Substitutions in a minibinder modelled against a Ligilactobacillus DUF3284 protein

An arginine on one strand of the target set a positive charge among tyrosines, beside helices rich in leucine and phenylalanine. The target was a DUF3284 domain-containing protein from Ligilactobacillus, possibly a single domain of it, and the binder was a helical miniprotein of 91 residues.

Target sequence: MMMKVKTKLNVSAEFLYQRLIQTALDDLSQELGYQAAASELAGAKYQAGNEEYKAAVTVLAVEQNQSYHYMVELAQGQLMRSYDLKKLGANQVELVYQSQLVAKNWLAKFELAISDFFLGWLKSYNYKKLLKQLELSYSL

Starting binder: MRFFSLFLAFFKVFKSGEFKKFFKKLQKKFQKFIKKKYGSPDQYVKNFDRQLNYNDAFYYLLVKLLKKYAKGDPDLEKIFKKYLKKYFRVL

This is the structural model for those sequences.
């Protein structure tokens, strides 16, 4: 199952990038016991979740204001997620989002493919709606 | 084959008016849960990736519930609560 969406946003690359990595910074900082810097995300491995359900997170790539890629080990499979930013101007950026859940078995793969055929547009729509809300929070 | 049966079940559900009722009910419950968890627009924005994870969880939950609906399982609300609780503890 793979989703890829390109979206242009009227925000700076710096603003968007900081918002994209904020969850990882918060989670890593909690594990370390101090406020992590963005540079500490590169190659980081940490546990997210609670005592009953933990998920290993591996940060695969971090390039300041350009890319943020990570992987999560979930019960359903491996979630691969990537954000790639192309600066278009001081207050305009193109975001390329990719999300892939690698299912644990072949039958689950087929079920996800059928679901994506019928429901994939909804997932993309909801993602774009979240991005619009983030864009609206940007003050010029 | 099992995969053809699932495809036909999704197609049948999408053609029926019952899908719209089911989807609206789930969407309201999911939106209420998200608003209760985050509270304010500032918290919502600060947690973009976490909010995206919750939307992915809703998509996955919807898939699971549509499978149960296609099998004729009548207690979809109980199933919704079960998967919602389990899924959101991870994401």
């Amino acid at each position: 199952m793979m989703m890829k969406v390109k979206t242009k946003l009227n925000v700076s690359a710096e603003f968007l990038y900081q918002r994209l990595i904020q969850t990882a910074l918060d989670d890593l900082s909690q594990e370390l016991g101090y406020q992590a810097a963005a540079s500490e995300l590169a190659g980081a491995k940490y546990q997210a979740g609670n005592e009953e359900y933990k998920a290993a997170v591996t940060v695969l790539a971090v390039e300041q204001n350009q890319s943020y890629h990570y992987m999560v080990e979930l019960a359903q499979g491996q979630l691969m997620r990537s954000y790639d930013l192309k600066k278009l101007g001081a207050n305009q950026v193109e975001l390329v989002y990719q999300s892939q859940l690698v299912a644990k078995n072949w039958l689950a793969k087929f079920e996800l493919a059928i679901s994506d055929f019928f429901l994939g547009w909804l997932k993309s729509y909801n993602y774009k709606k979240l991005l619009k809300q983030l864009e609206l929070s940007y003050s010029l | 084959m099992r995969f053809f049966s699932l495809f036909l079940a999704f197609f049948k559900v999408f053609k029926s008016g019952e899908f719209k009722k089911f989807f609206k009910k789930l969407q309201k419950k999911f939106q209420k849960f998200i608003k209760k968890k985050y509270g304010s627009p500032d918290q919502y924005v600060k947690n973009f990736d976490r909010q995206l994870n919750y939307n992915d969880a809703f998509y996955y939950l919807l898939v699971k519930l549509l499978k149960k609906y296609a099998k004729g399982d009548p207690d979809l609300e109980k199933i919704f609560k079960k998967y919602l609780k389990k899924y959101f503890r991870v994401l």

All structures and changes in binding were computed by a predictive model, and none was measured. Each round altered the best design so far, called the template.

Initially, the binder's first helix laid aromatic side chains against target I114, F117 and F118. Its third helix placed F48 among target L20, Y83, Y127, L130, L131 and L134, while binder D49 and D56 paired with the arginine, R81.

Round 1. After D49E and Y59N, the binder was predicted to bind more loosely. Binder D49 had hydrogen-bonded to target Y70 and Y83 and formed a salt bridge with R81. Binder Y59 had rested on target L119 and K123, with hydrogen bonds to D116 and the S115 backbone. The variant could not be placed reliably, and either substitution might have been responsible. The starting design remained the template.

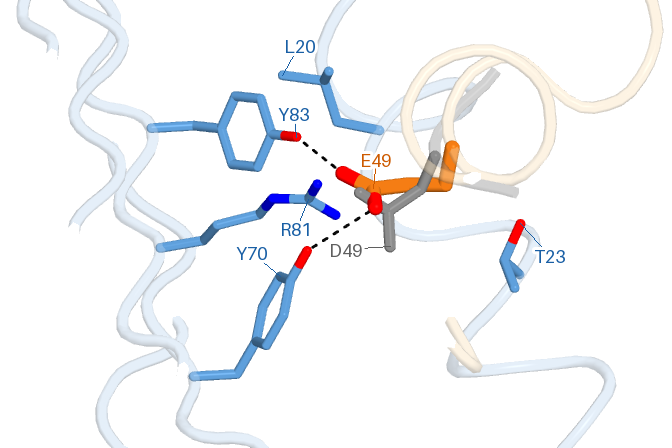
Binder D49E near target Y70, R81 and Y83, with the old side chain gray, the new one orange and target residues blue. In every panel, a dashed line is a polar contact in that particular model; the text counts only contacts that most of the models share.

Round 2. For D49E, N53F, N55L and A57Y together, predicted binding moved upward. In a shifted pose, binder E49 kept the hydrogen bonds to target Y70 and Y83 and reached T23, though the R81 salt bridge was gone. Binder F53 traded a hydrogen bond to R81 for packing on target G49, Y53 and A55. Binder L55 added target N126 to its L130 contact, and Y57 reached target E52 and Y53, where alanine had made no steady contact. The added nonpolar surface may have outweighed the lost polar bonds. This variant became the template, and its tolerance of E49 cast suspicion on Y59N in round 1.

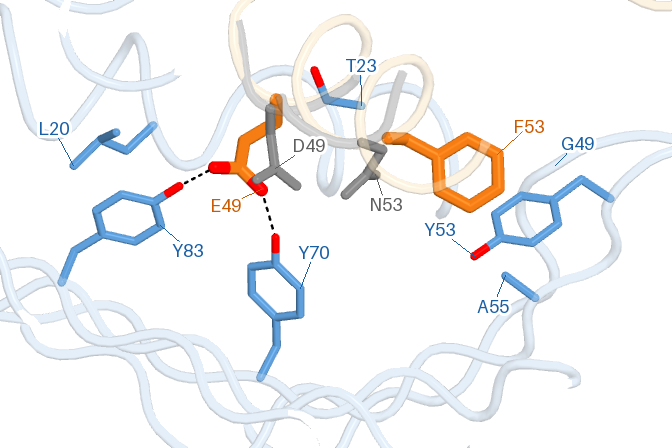
Binder D49E and N53F with target T23, G49, Y53, A55, Y70 and Y83.

Round 3. With F11Y, R50Q, Y57F and Y59R engineered into the binder, the target was expected to find it a far looser partner. No dependable pose emerged. In the template, binder R50 paired with target D27, and Y59 lay on target L122 and K123 while hydrogen-bonding to N126. Glutamine could not supply the charge, and arginine may have been unwelcome beside K123. The other two substitutions only added or removed a hydroxyl. All four were discarded.

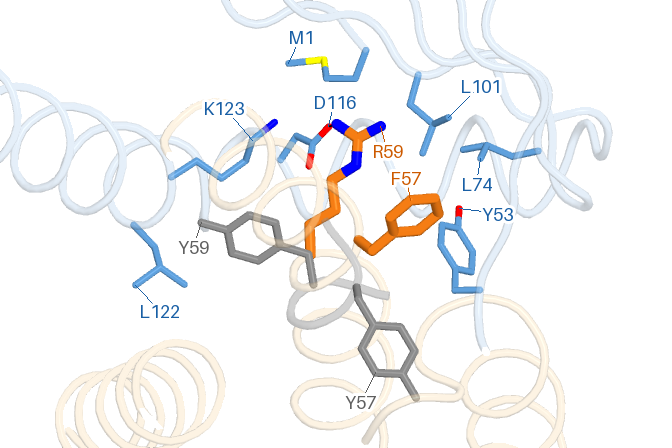
Binder Y59R and Y57F with target Y53, L122 and K123.

Round 4. The F3R, F11K and F14Y variant bound the target worse in the model. Binder R3 still touched target F110 and added L107, K11 grazed F118 as the phenylalanine had, and Y14 stayed on F118. Elsewhere, binder D56 lost target Y53. The contacts explained little, although charged groups may have suited this greasy helix face poorly. The template was kept.

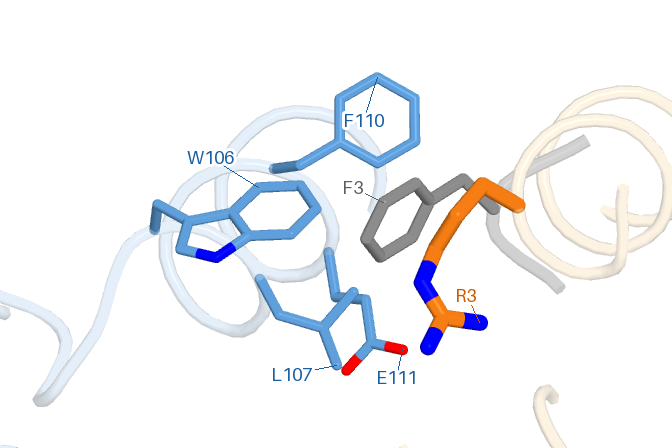
Binder F3R with target L107 and F110.

Round 5. With F11P, F19M and Y59D, predicted binding came out far weaker than for the template. The model gave no trustworthy complex. Binder F11 had only brushed target F118, but proline could have disrupted the first helix. Binder F19 had lain on target L119, and aspartate at 59 lacked the ring that had covered target L122 and K123. None was retained.

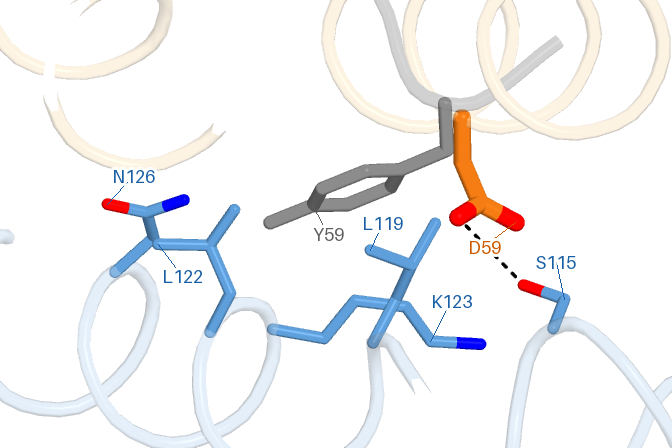
Binder Y59D with target L122, K123 and N126.

Round 6. G17K and F23L produced tighter predicted binding than the template. Binder position 17 had no steady target contact before or after, and L23 gave up the phenylalanine's contact with target L122. Binder F14 replaced F19 on target L119, and V90 gained a backbone hydrogen bond to target N50. Any benefit was probably indirect, perhaps because lysine favors a helix more than glycine does. Both substitutions were carried forward.

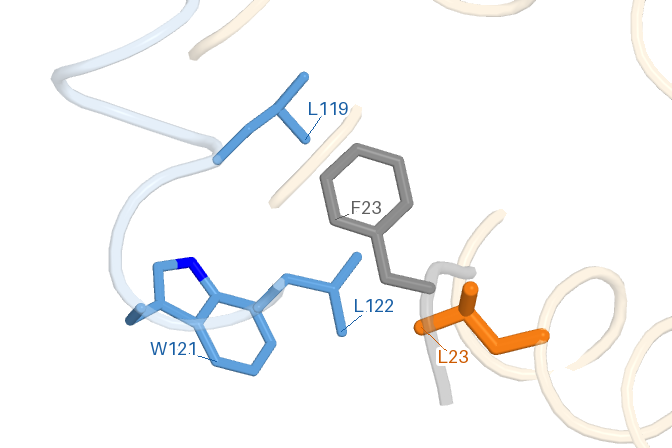
Binder F23L with target L119, W121 and L122.

Round 7. After L6F, N47R, Y57N and L62K, the binder was expected to bind far more loosely. Its position on the target was left uncertain. Binder L6 had fitted against target E111 and I114, and Y57 against target Y53, whereas N47 and L62 had only skimmed target T23 and L119. Crowding at 6, loss of the ring at 57 or a charge beside L119 could each have contributed. The template stood.

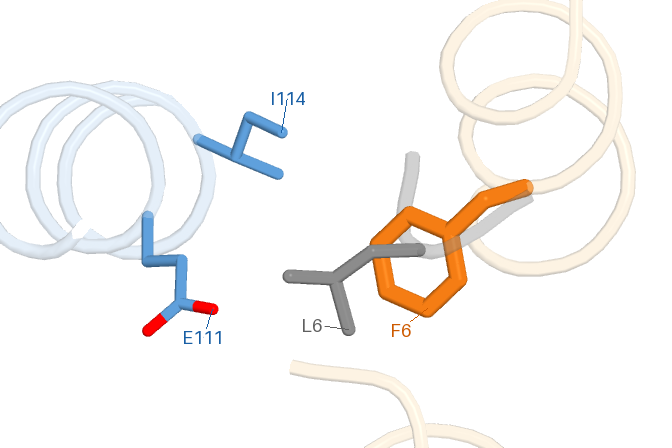
Binder L6F with target E111 and I114, the variant laid onto the earlier design's pose.

Round 8. For F3G, F10A and F53Y, the computed direction of binding was downward. Binder F3 had covered target L107 and F110, but glycine scarcely reached F110. Binder F10 had spanned target I114, S115, F118 and L119, and alanine held none of them. The binder's new tyrosine at 53 left target G49 and Y53 and only brushed A48. Reduced hydrophobic packing was the likely cause, and the variant was dropped.

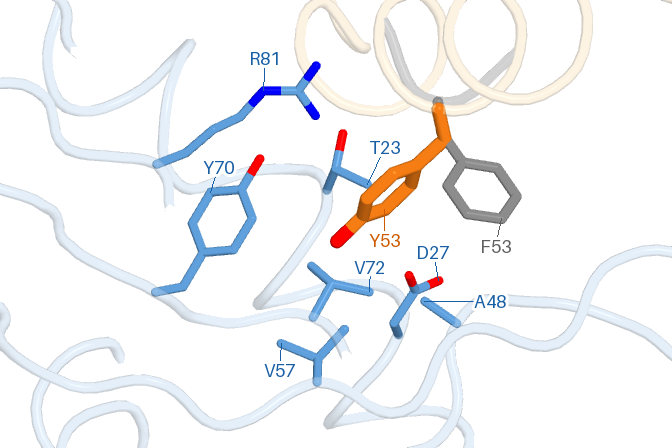
Binder F53Y with target A48, Y70 and V72.

Round 9. Given K46R, F48E and L52I, the binder was predicted to be a much looser partner for the target. No reliable pose was found. Binder F48 had occupied the pocket of target leucines and tyrosines, where burying a carboxylate would be costly. That made F48E the leading suspect, since the other substitutions were conservative, at K46 near target R19 and Q22 and at L52 against target R81 and L130. The template was unchanged.

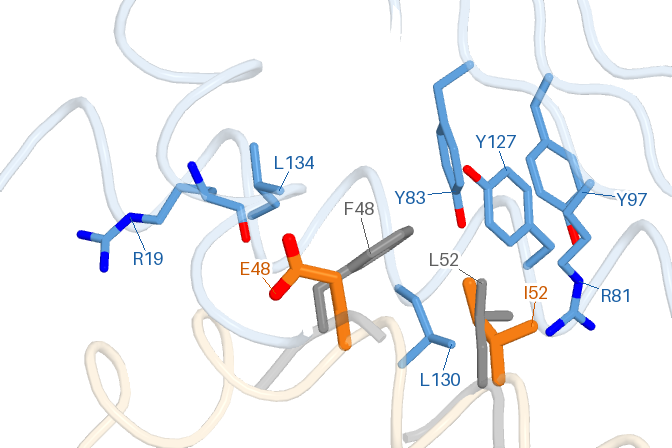
Binder F48E and L52I with target R81, Y83, Y127, L130 and L134.

Round 10. The F10Y and E49A variant was modelled as binding far worse. Binder Y10 kept target I114, S115 and F118 but lost L119. Binder A49 retained only target T23, surrendering the packing on Y68, Y70 and Y83 and the hydrogen bonds to the latter two. Removal of this polar anchor seemed the larger loss, though it was not tested alone. Neither substitution was kept.

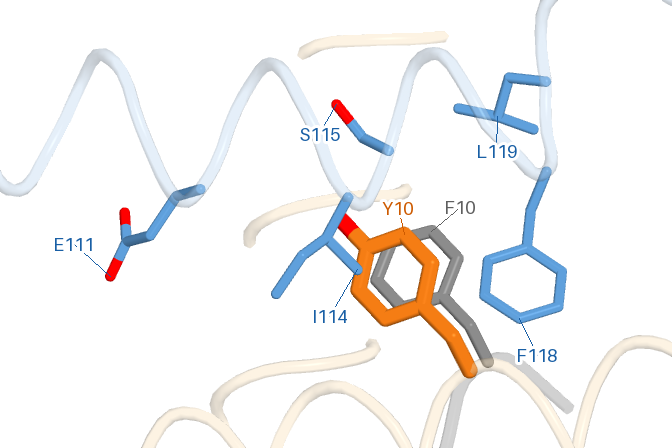
Binder F10Y with target I114, S115, F118 and L119.

Round 11. With R2Y, F3N and Q27N, computed binding came out weaker than for the template. Binder N3 lost the phenylalanine's hold on target L107 and F110, and Y2 made only a glancing contact with F110. Binder N27 gained packing on target L122 and a hydrogen bond to N126, but L6 left target E111 and I114. The new contacts apparently did not offset a loosened first helix, and the template was retained.

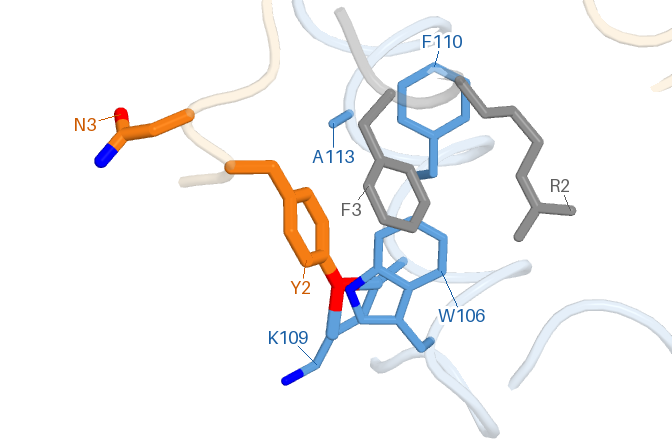
Binder F3N and R2Y with target W106 and F110, the old binder laid onto the new pose.

Round 12. R2N, F3L, F11L and F53M, compared with the template, produced far looser predicted binding. Binder position 2 stayed clear of the target, L3 kept target L107 and F110, and L11 kept F118. Binder M53 only grazed target G49 and Y53, on which phenylalanine had packed. Three aromatic rings had been removed, but the contacts did not account for so large a decline. The variant was set aside.

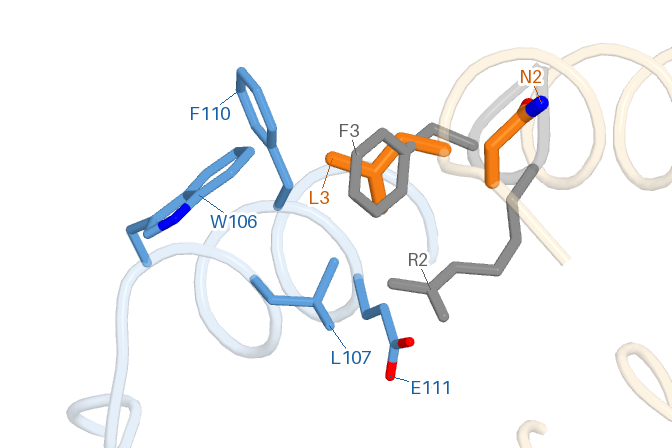
Binder F3L and R2N with target L107 and F110.

Round 13. After F3P and Y59D, the binder was predicted to bind much more loosely. Binder P3 kept target F110 but lost L107. Binder D59 touched only target K123, losing the tyrosine's packing on L119 and L122 and its hydrogen bond to N126. An acid beside that lysine appeared a poor substitute for a ring with a polar tip. The template stayed.

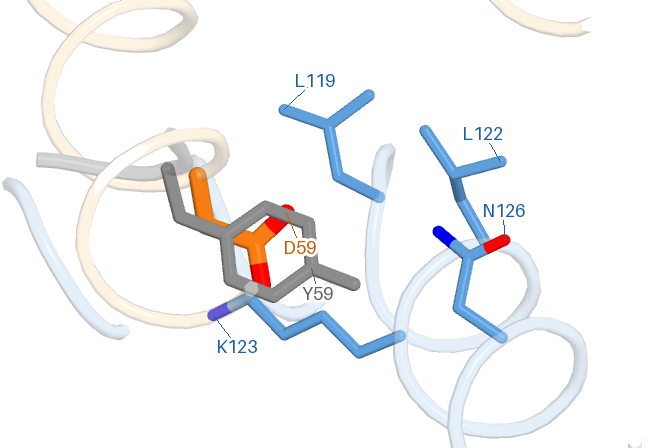
Binder Y59D with target L119, L122, K123 and N126.

Round 14. For E49D and Q51K, predicted binding moved sharply downward. Binder D49 still hydrogen-bonded to target Y70 and Y83 but no longer packed on Y68 or Y83, and neighboring R50 lost its backbone hydrogen bond to target T23. Binder K51 lay on target L130 as glutamine had. The shorter acid may have fitted this pose less well, or the added charge may have been unfavorable. Both were rejected.

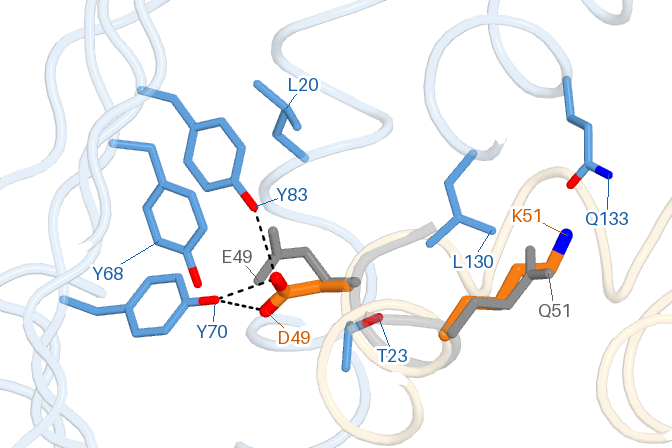
Binder E49D and Q51K with target Y68, Y70, Y83 and L130.

Round 15. With F7L, Y59I and Y60W built in, the binder was expected to be a far looser partner. Binder L7 kept target F118 but lost I114 and F117. Binder I59 stayed on target L122 and K123, without the L119 contact or the hydrogen bond to N126. Binder W60 kept target Y53 and Q76 but lost A75. Hydrophobic character alone seemed insufficient to replace the original rings, and the template was kept.

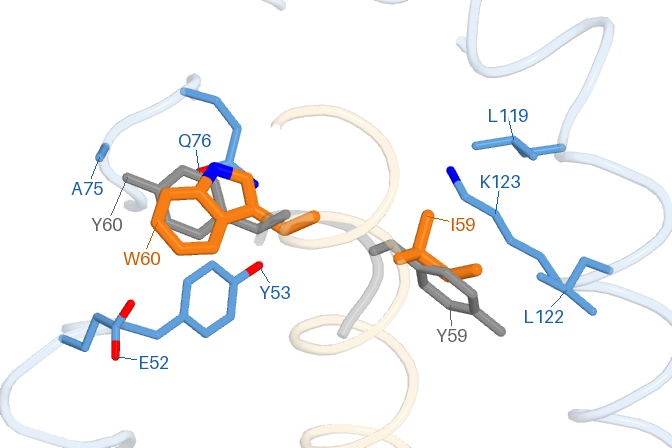
Binder Y59I and Y60W with target Y53, Q76, L122 and K123.

Round 16. The Y44Q, V45A and L52V variant bound the target better in the model. Binder position 44 had no steady contact in either form, A45 eased off target L134, and V52 moved from target R81 and L130 to Y127. Binder D42 gained a salt bridge with target R19, E49 reached L20, and R50 hydrogen-bonded to the target A48 backbone, although F48 lost target Y83 and F53 lost target G49 and Y53. Smaller side chains may have let the third helix settle more favorably. This variant became the template.

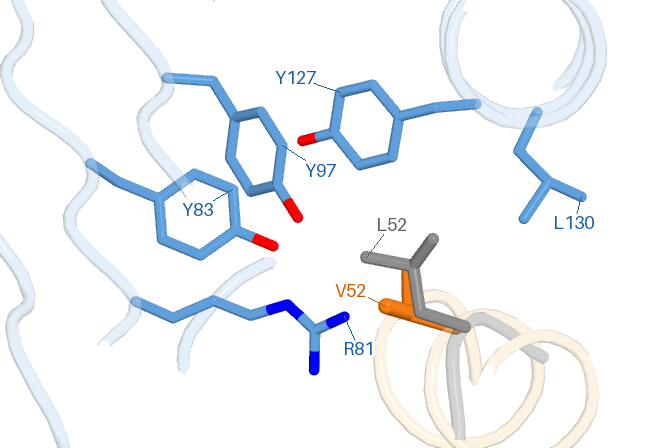
Binder L52V with target R81, Y127 and L130.

Round 17. With F14Y and P41L, predicted binding came out weaker than for the template. Binder Y14 lay on target F118 and W121 as phenylalanine had, and L41 packed on target S137, which proline had only brushed. Binder R50 and F53 both lost target A48. The third helix may have been disturbed, or the hydroxyl poorly accommodated, but the cause was unresolved. Neither substitution was adopted.

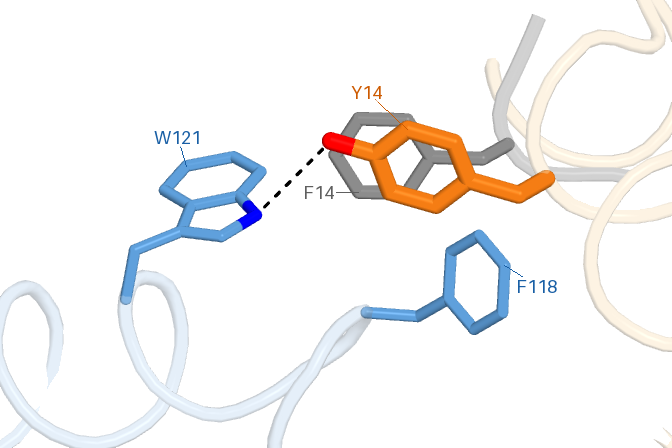
Binder F14Y with target F118 and W121.

The best design was that of round 16, with a confidently modelled interface and far better predicted binding than the start. It carried G17K, F23L, Y44Q, V45A, D49E, L52V, N53F, N55L and A57Y.

Final binder: MRFFSLFLAFFKVFKSKEFKKFLKKLQKKFQKFIKKKYGSPDQQAKNFERQVFYLDYFYYLLVKLLKKYAKGDPDLEKIFKKYLKKYFRVL

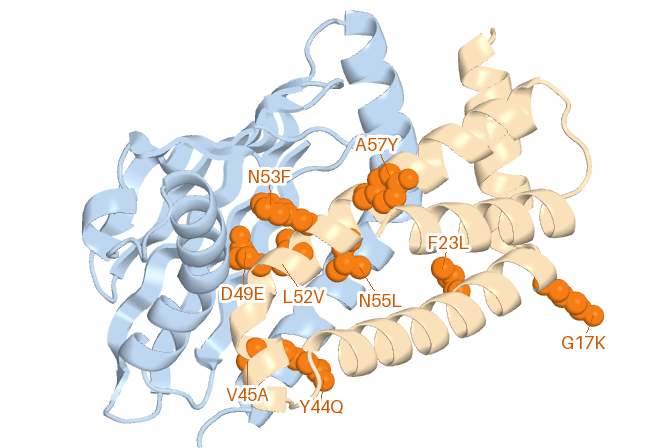
The final complex, with the target pale blue, the binder pale orange and side chains that differ from the start as orange spheres.

Because substitutions always came in groups, preferences at single positions remained inferences. On the binder's third helix, the predictions favored phenylalanine at 48 among target L20, Y127, L130, L131 and L134, and glutamate at 49 to hydrogen-bond with target Y70 and Y83. They favored tyrosine at 59, packing on target L122 and K123 and bonding to N126; every variant that replaced it fared worse. Rings at 53 and 57, leucine at 55 and small side chains at 45 and 52 accompanied the predicted gains. Binder D42, R50, D56 and K67 supplied opposite charges to target R19, D27, R81 and E111, respectively.

On the binder's first helix, the predictions favored phenylalanines at 3, 7, 10, 11 and 14 over the hydrophobic face formed by target L107, F110, F117, F118 and W121. They disfavored variants that shrank those rings or made them polar, put proline in that helix, placed a charge at 48, shortened the acid at 49 or removed the ring at 59.